The binder covered two stretches of its target, a secreted protein: a greasy helix rich in leucine, and the edge of a β-sheet, where exposed backbone and aromatic side chains lay beside an acidic loop. The binder was a minibinder of 81 residues. All structures and outcomes here were computed rather than measured, so any effect on binding, however believable, remains a prediction.

Target sequence, possibly one domain of the full protein: MRMRRSLAAGLGAVTLLLALPASPASAADGEFRYRYVGTGGINLNGRLTDPESGVCIDIPETEGNNFPALAPQNLTDSAATVFLEAHCDGDVFFVMPPGRRLGDRLRFRSVVFS

Starting binder sequence: QKYIHMKFSPEELEEAKKFLKTKEGKKALRLYMAVGLSESILKAFIKKIGAKALGSEDDEVVEIRLTDKNIDAFLEIVNNQ

Predicted complex (target, then binder):
């Protein structure tokens, strides 16, 4: 069975629309800090140093059945987009400009730097 | 920083609206909005959808929710650049 031409054409048109050049192989400069829940429910500090731009980064301490991270602080020179779900999925995300921070209300499992 | 200026025919616009509401389209859109959007377009989008800032310290962190209505609003902003 041949692939349907209309489906391929539709995907191609929108892919071109959203086909931005990936960020140059570069990194945000600075630290992205967060807290996570460790053994016994104790909040611990985590961080990403000079994180790569343009790619989805899963917060390592939130893998599997672990709780999501909280209290993000974007101390990089780039905007950070944090997602409630892993793999930068889901319909809801939060854009954090450089230098911005949030308290314990925001839960997240992944982040992309611009 | 590159700014993407897009002009859609009416047919392309309707096709884009349909695709961007699918699971695959939203995945691409999330990445584009996180990485590819100019600050001015992002601010215009936030204002158009009425998004509110989060945080208690005058932070400018904004929740974005990709509802069908918000996706339509995004495409209208981009198409009118």
């Amino acid at each position: 069975m041949r692939m349907r031409r209309s489906l391929a054409a539709g995907l191609g048109a929108v892919t071109l629309l959203l086909a931005l050049p990936a960020s140059p192989a570069s990194a945000a400069d600075g630290e992205f800090r967060y807290r996570y829940v460790g053994t016994g429910g104790i909040n611990l500090n985590g961080r990403l140093t000079d994180p790569e731009s343009g790619v989805c980064i899963d917060i390592p301490e939130t893998e599997g059945n672990n709780f999501p991270a909280l209290a993000p602080q974007n101390l990089t020179d780039s905007a950070a987009t944090v997602f409630l779900e892993a793999h930068c999925d889901g319909d809801v995300f939060f854009v954090m400009p450089p230098g911005r921070r949030l308290g314990d209300r925001l839960r997240f499992r992944s982040v992309v730097f611009s | 920083q590159k700014y993407i200026h897009m002009k859609f025919s009416p047919e392309e616009l309707e096709e884009a609206k349909k695709f961007l509401k699918t699971k695959e389209g939203k995945k691409a859109l999330r990445l584009y909005m996180a990485v590819g959007l100019s600050e001015s377009i992002l601010k215009a989008f936030i204002k158009k959808i009425g998004a509110k800032a989060l945080g208690s310290e005058d932070d400018e962190v904004v929740e974005i929710r990709l509802t069908d209505k918000n996706i339509d609003a995004f495409l209208e902003i981009v198409n009118n650049q």

In the starting model, the binder's first two helices lay against the target helix, including V14, L17 and L18. Binder residues 62 to 66 ran alongside target D91 to V95, pairing backbone to backbone, and binder R30 reached into the acidic loop at target D89. Each candidate was made from the best design so far and compared with it.

The first candidate, M33R+L66R, came out far behind in the prediction and was dropped. Binder M33, in the second helix, and L66, just past the strand, had both rested against target F93, and L66 had also made a backbone hydrogen bond with target D91. With the arginines, the model could not place the binder reliably. Two positive charges probably made a poor cover for an aromatic ring, though either might have done most of the harm.

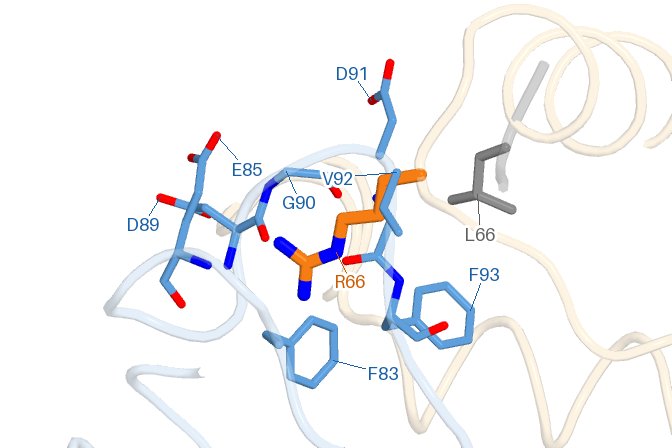
L66R, with the variant laid onto the earlier pose near target D91, V92 and F93, showing the old side chain in gray, the new one in orange and target residues in blue. Dashes in these pictures mark polar contacts in a single prediction; the description keeps to bonds found in a majority of the models.

E15D+I46V came out ahead in the prediction and became the best design so far. In the binder's first helix, E15 had touched target G10, whereas the shorter aspartate held no lasting contact. Position 46, in the third helix, had no consistent contact with either side chain. Elsewhere, target R100 exchanged a salt bridge with binder E60 for a backbone hydrogen bond involving binder D59. These contacts did not clearly explain the gain.

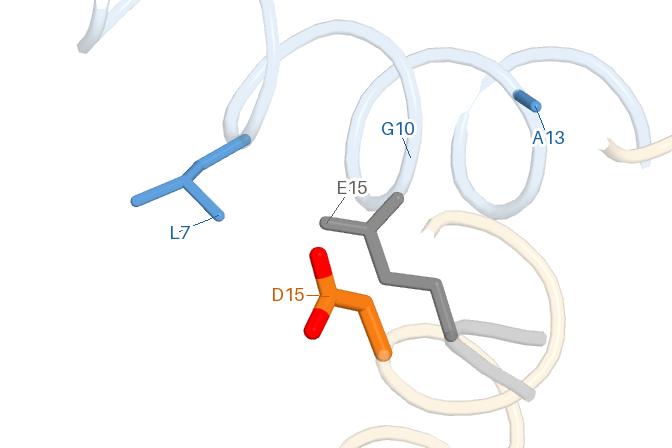
E15D beside target L7, G10 and A13.

With I64F+L66N, the prediction put the candidate far behind, and it was discarded. Binder I64, in the strand, had both hydrogen-bonded to the backbone of target F93 and packed against that residue, while L66 had lain against target D91 and F93. No dependable binding arrangement emerged afterward. A bulky ring at 64 may have crowded the strand pairing, and a polar asparagine at 66 may have removed useful hydrophobic cover.

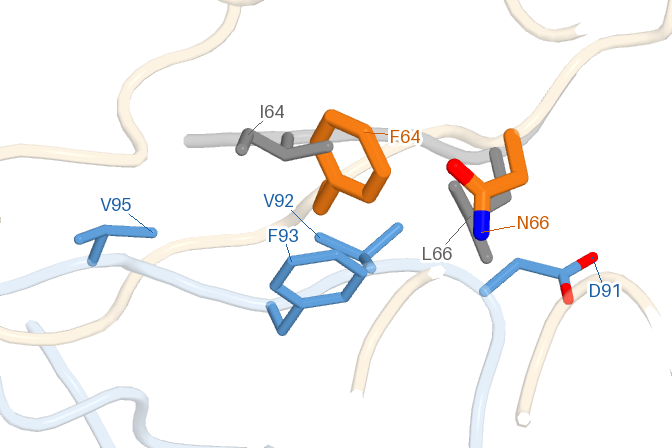
I64F+L66N, with the variant laid onto the earlier pose along target D91, V92, F93 and V95.

The single replacement F8L came out ahead in the prediction and was kept. From the loop before the binder's first helix, phenylalanine had touched target A13, and leucine reached both A13 and L17. Binder V78, in the fourth helix, also gained contact with target L17 and L18, while binder I4 and M6 left target L16 and binder Y32 left L17. The smaller, more flexible side chain apparently let the binder settle differently around the target helix.

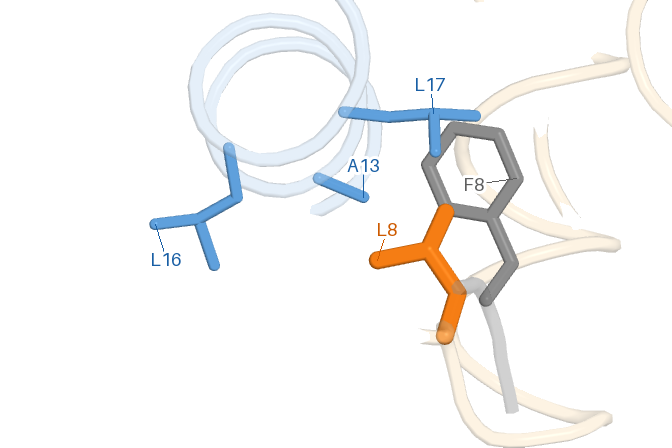
F8L next to target A13, L16 and L17.

Next came D15K+K48M, which fell behind in the prediction and was not retained. In the model of the best design so far, binder D15 now touched target R5 and A9 and formed a salt bridge with R5. Lysine kept none of this, plausibly because a positive side chain was unwelcome near the target's arginines. Position 48, in the binder's third helix, had no regular contact before or after, but its share in the result could not be excluded. Binder V78 also lost target L18.

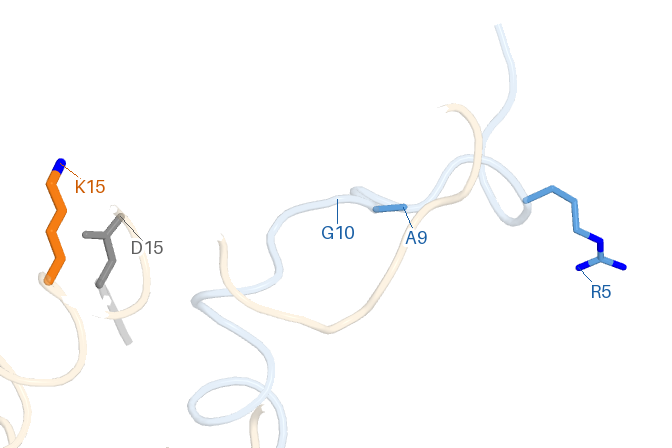
D15K near target R5, A9 and G10.

A16S+R30M landed far behind in the prediction and was set aside. Binder A16, in the first helix, had only grazed target G10, A13 and V14. Binder R30, in the second helix, had done much more: it lay against target F83, D89 and F93, formed a salt bridge with D89, and hydrogen-bonded to the backbone of C88 and G90. The candidate's position on the target became uncertain. Methionine can mimic arginine's greasy stem but not its charged tip, making R30M the likelier cause, although it was not tested alone.

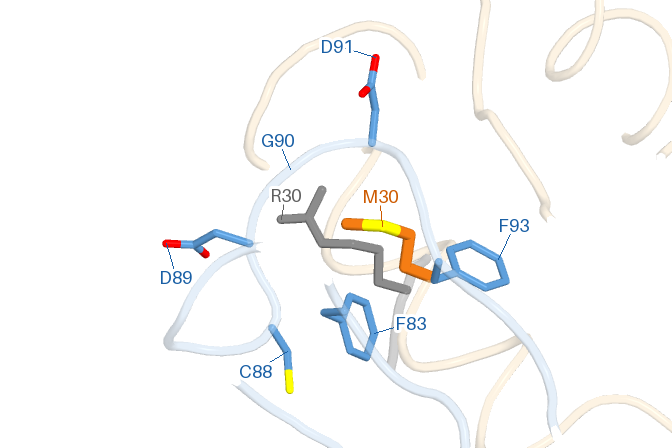
R30M among target F83, C88, D89, G90, D91 and F93.

On its own, F19R came out behind in the prediction, so the phenylalanine stayed. Its ring, on the binder's first helix, had covered target G10, L11 and V14, whereas arginine reached only L11. Binder L8, D15 and L54 also lost contact with target L17, A9 and L102, respectively. Glycine leaves a shallow hollow on a helix, and a flat hydrophobic ring probably filled that space better than a flexible, charged chain.

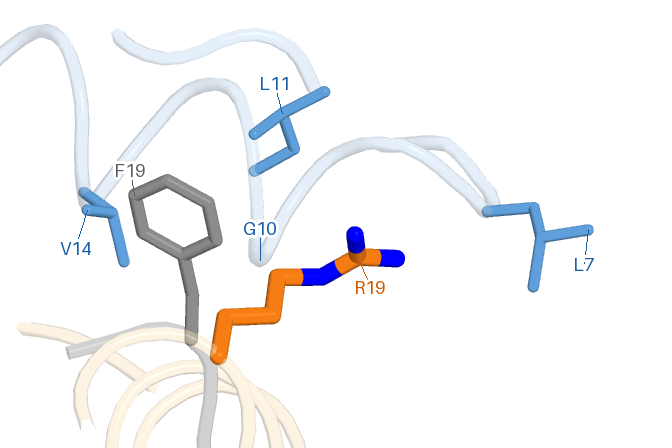
F19R facing target L7, G10, L11 and V14.

The prediction placed D15E+L54Y ahead, and both replacements were carried forward. Binder position 15 returned to glutamate, trading the aspartate's contacts with target R5 and A9 for a salt bridge with R4 and a contact with S6. In the loop before the binder's strand, tyrosine 54 touched target F94 and L102, just as leucine had. The longer acid may have reached the basic end of the target more comfortably, or the tyrosine may have offered F94 a broader surface. The pairing left the credit unresolved.

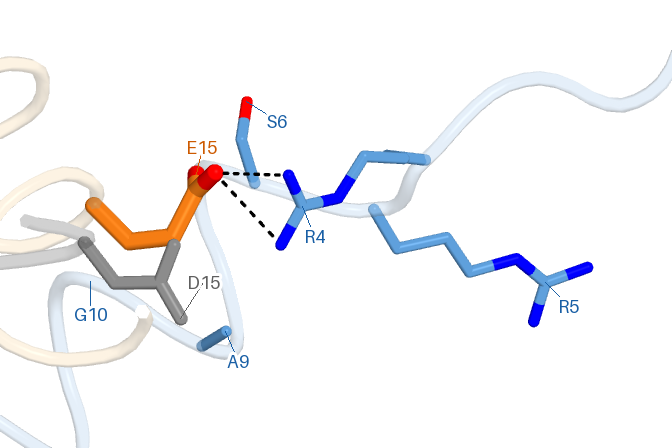
D15E with target R4, R5, S6, A9 and G10.

E60M+V78A came out behind in the prediction and went no further. At binder loop position 60, both glutamate and methionine merely brushed target V95 and P97. The clearer change was at binder 78, where valine had met target L17 and L18 and alanine no longer held either. Binder Y54 also lost target L102. Shortening a side chain that covered leucines was a plausible cost, though removing the charge at 60 may also have mattered.

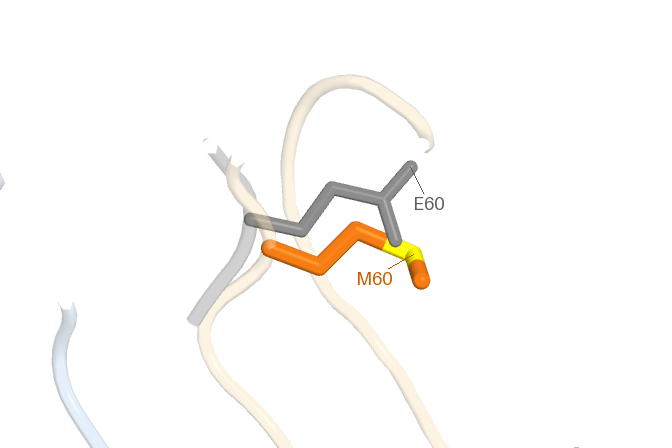
E60M, with no target residue close enough to be drawn.

For E15F+L42V, the predicted result was far behind, and neither replacement was kept. Binder 15 gave up its salt bridge with target R4 and its contact with S6, and the new ring lay on target L7, G10 and L11. In the binder's third helix, L42 had skimmed target V95, and valine lost that touch. Binder L37 gained target P21, but binder F19 lost G10, binder L20 lost V14, and binder D59 lost its hydrogen bond to R100. The ring may have competed with F19 for the same patch, showing how a new hydrophobic contact can accompany a poorer overall prediction.

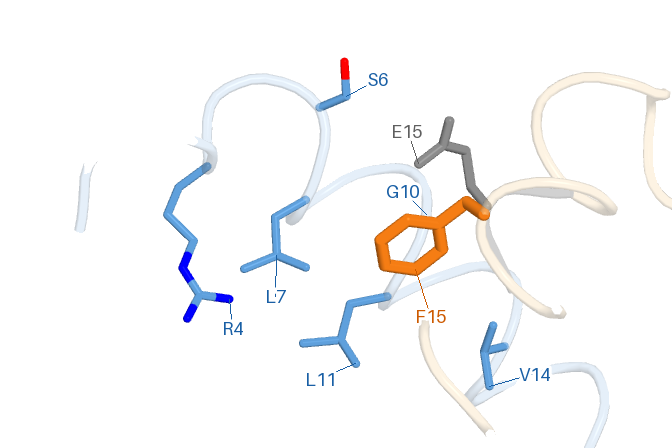
E15F against target R4, S6, L7, G10, L11 and V14.

M33D+V78Y also came out far behind in the prediction and was abandoned. Binder M33 had covered target F93, and binder V78 had sat against target L17 and L18. After the replacements, the model found no convincing way to dock the binder. Aspartate would bring a charge to an aromatic surface, and tyrosine might be too large for the valine's space, so either could have been responsible.

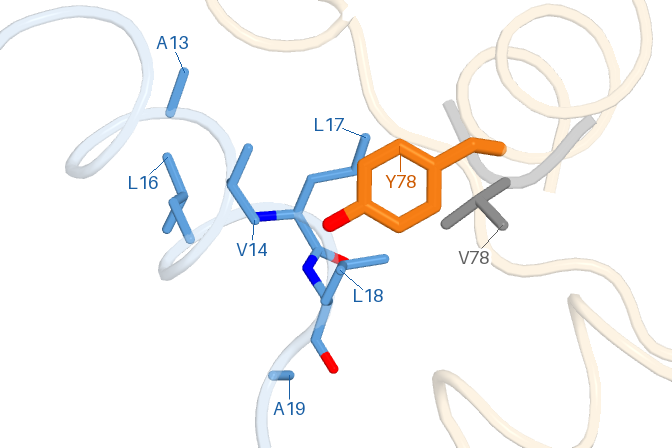
V78Y, with the variant laid onto the earlier pose beside target A13, V14 and L16 to A19.

Y3F came out about level in the prediction, leaving the best design so far unchanged. This position, in the loop at the binder's N-terminus, had no persistent contact with the target as tyrosine or as phenylalanine. The hydroxyl group seemed to contribute little.

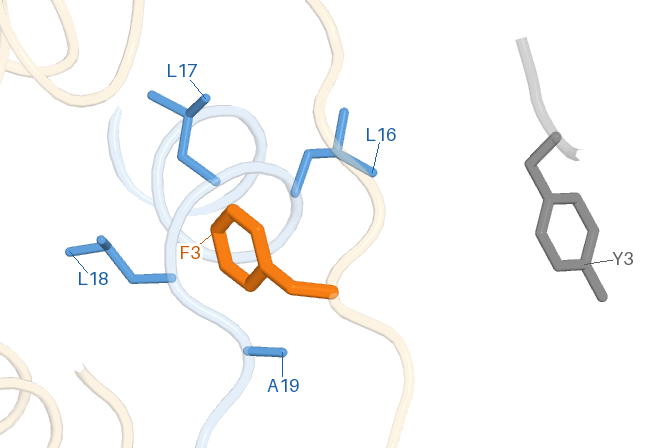
Y3F, with the old binder laid onto the new pose near target L16, L17, L18 and A19.

L66F, another single replacement, came out far behind in the prediction and was rejected. Leucine had packed against target D91 and F93 while its backbone hydrogen-bonded to D91, and with phenylalanine the model lost any trustworthy placement of the binder. Hydrophobicity alone was evidently not enough here. Together with the candidates carrying arginine and asparagine at 66, this suggested a site that needed leucine's particular size and shape.

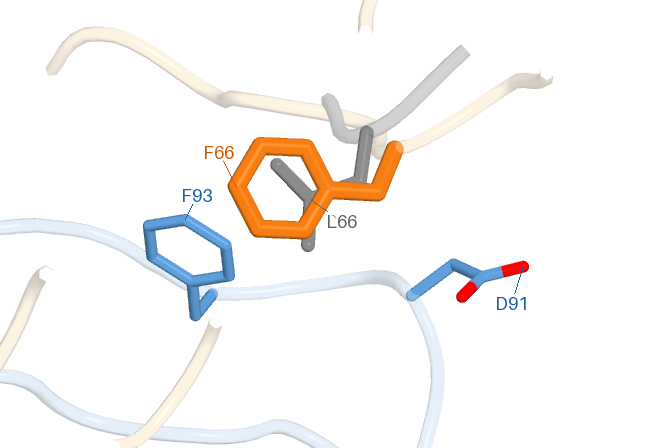
L66F beside target D91 and F93.

The candidate E12I+L42V ended up far behind in the prediction and was not carried forward. Binder 12, in the first helix, only grazed target A13 with either side chain. Valine at binder 42 again lost the faint contact with target V95, and binder Y54 came away from target F94 and L102. The direct changes seemed too small to explain so large a drop. Both candidates containing L42V fared badly, hinting that the leucine supported the binder's own packing, but it was never replaced alone.

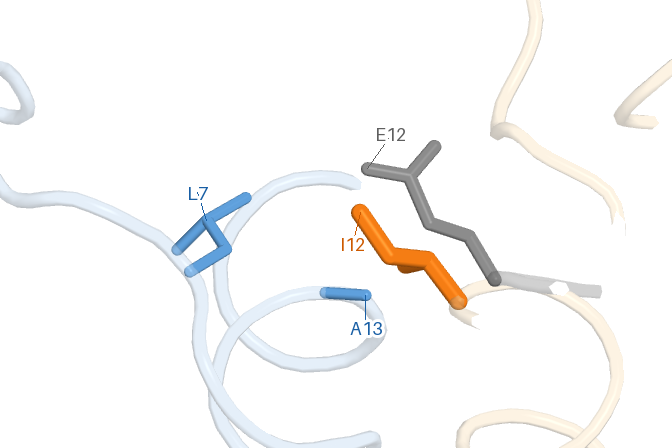
E12I near target L7 and A13.

Y32M+D59Y came out behind in the prediction, and the earlier residues remained. In the binder's second helix, Y32 had spanned target L18 and L20, while methionine touched L17 instead. Binder loop position 59 kept its backbone hydrogen bond to target R100 but lost its negative charge. Binder R30 gained a salt bridge with target D91 and binder L31 reached target V112, yet binder F19 lost L11 and binder Y54 lost L102. The weaker result may have reflected reduced hydrophobic cover, the missing acid near R100, or both.

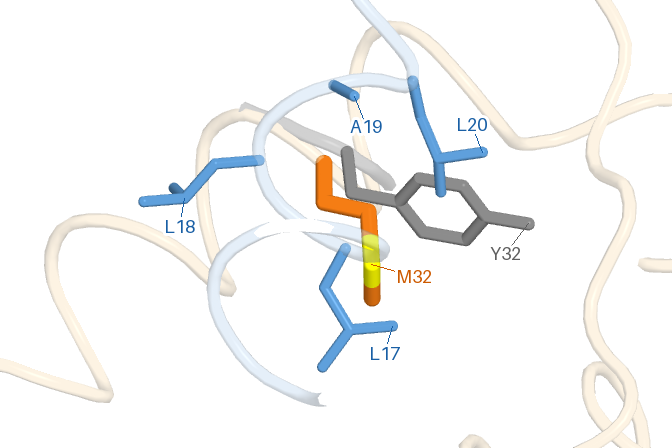
Y32M alongside target L17, L18, A19 and L20.

R30Q+V62M fell far behind in the prediction and was dropped. Binder R30 had tied into the target's acidic loop, and binder V62, in the strand, had paired with the backbone of target V95. The altered binder had no well-defined place on the target. Glutamine can donate hydrogen bonds, but it is shorter than arginine and, like the methionine tried earlier, cannot form a salt bridge with target D89. Losing valine, which favors strands, may have added to the damage.

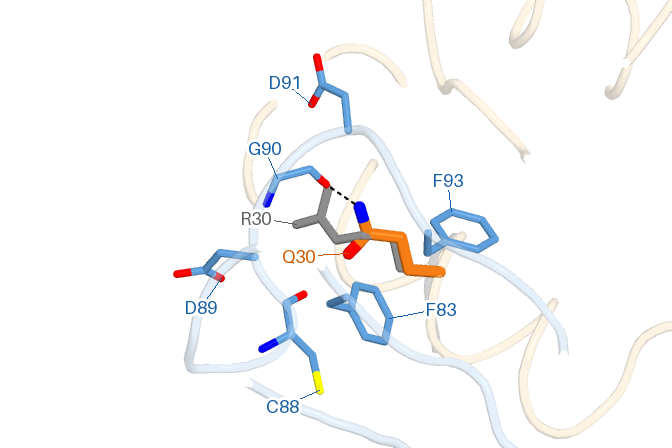
R30Q among target F83, C88, D89, G90, D91 and F93.

M33I+L37I came out ahead in the prediction and became the best design so far. Isoleucine at binder 33 kept methionine's contact with target F93, while binder loop position 37 had no sustained contact before or after. Binder Y54 lost target L102 and binder V61 lost target R100, so the contacts offered no clear reason for the gain. Unlike the arginine and aspartate tried at 33, isoleucine preserved a hydrophobic partner for F93, and its lower flexibility may have helped.

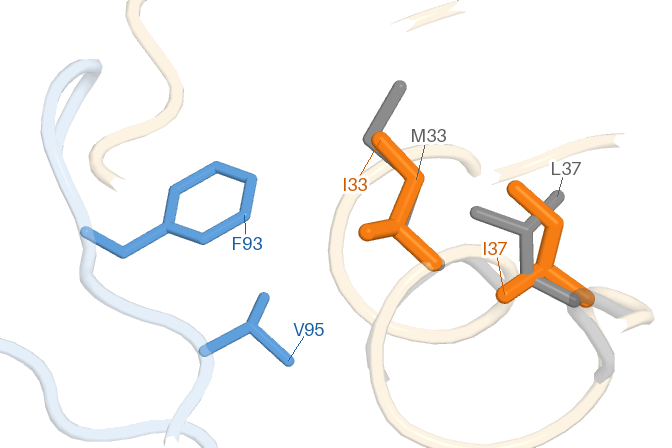
M33I+L37I with target F93 and V95.

That candidate was the best overall, and it came out far ahead of the starting design in the prediction, with a confidently modelled interface. It carried F8L, M33I, L37I, I46V and L54Y, with position 15 back at its original glutamate.

Final binder sequence: QKYIHMKLSPEELEEAKKFLKTKEGKKALRLYIAVGISESILKAFVKKIGAKAYGSEDDEVVEIRLTDKNIDAFLEIVNNQ

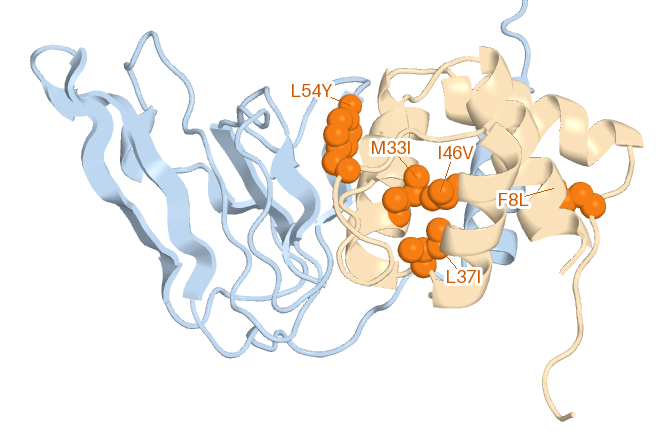
The whole final complex, with the target in pale blue, the binder in pale orange and side chains that differ from the start as orange spheres.

At the target's sheet edge, the predictions favored a binder whose residues 62, 64 and 66 paired with the backbone of target V95, F93 and D91. Around F93 they favored aliphatic side chains: isoleucine at 33 and 64 and, most clearly, leucine at 66. Arginine at binder 30 appeared to anchor the acidic loop through its charge and hydrogen bonds, and binder K26 added a salt bridge with target D91. Binder Y54 and V61 covered target F94, and binder D59 paired with target R100.

Along the target helix, the predictions favored hydrophobic side chains of matching size, with leucine at binder 8, phenylalanine at 19, tyrosine at 32 and valine at 78. An acid at binder 15 fared best near the target's arginines, although the final model kept only its contact with target S6. The clearest things to avoid were phenylalanine at 66 and arginine at 19, each tested alone. Paired replacements also argued, less directly, against removing R30, placing a charge at 33, enlarging the side chains at 62 and 64, resizing V78 or shortening L42.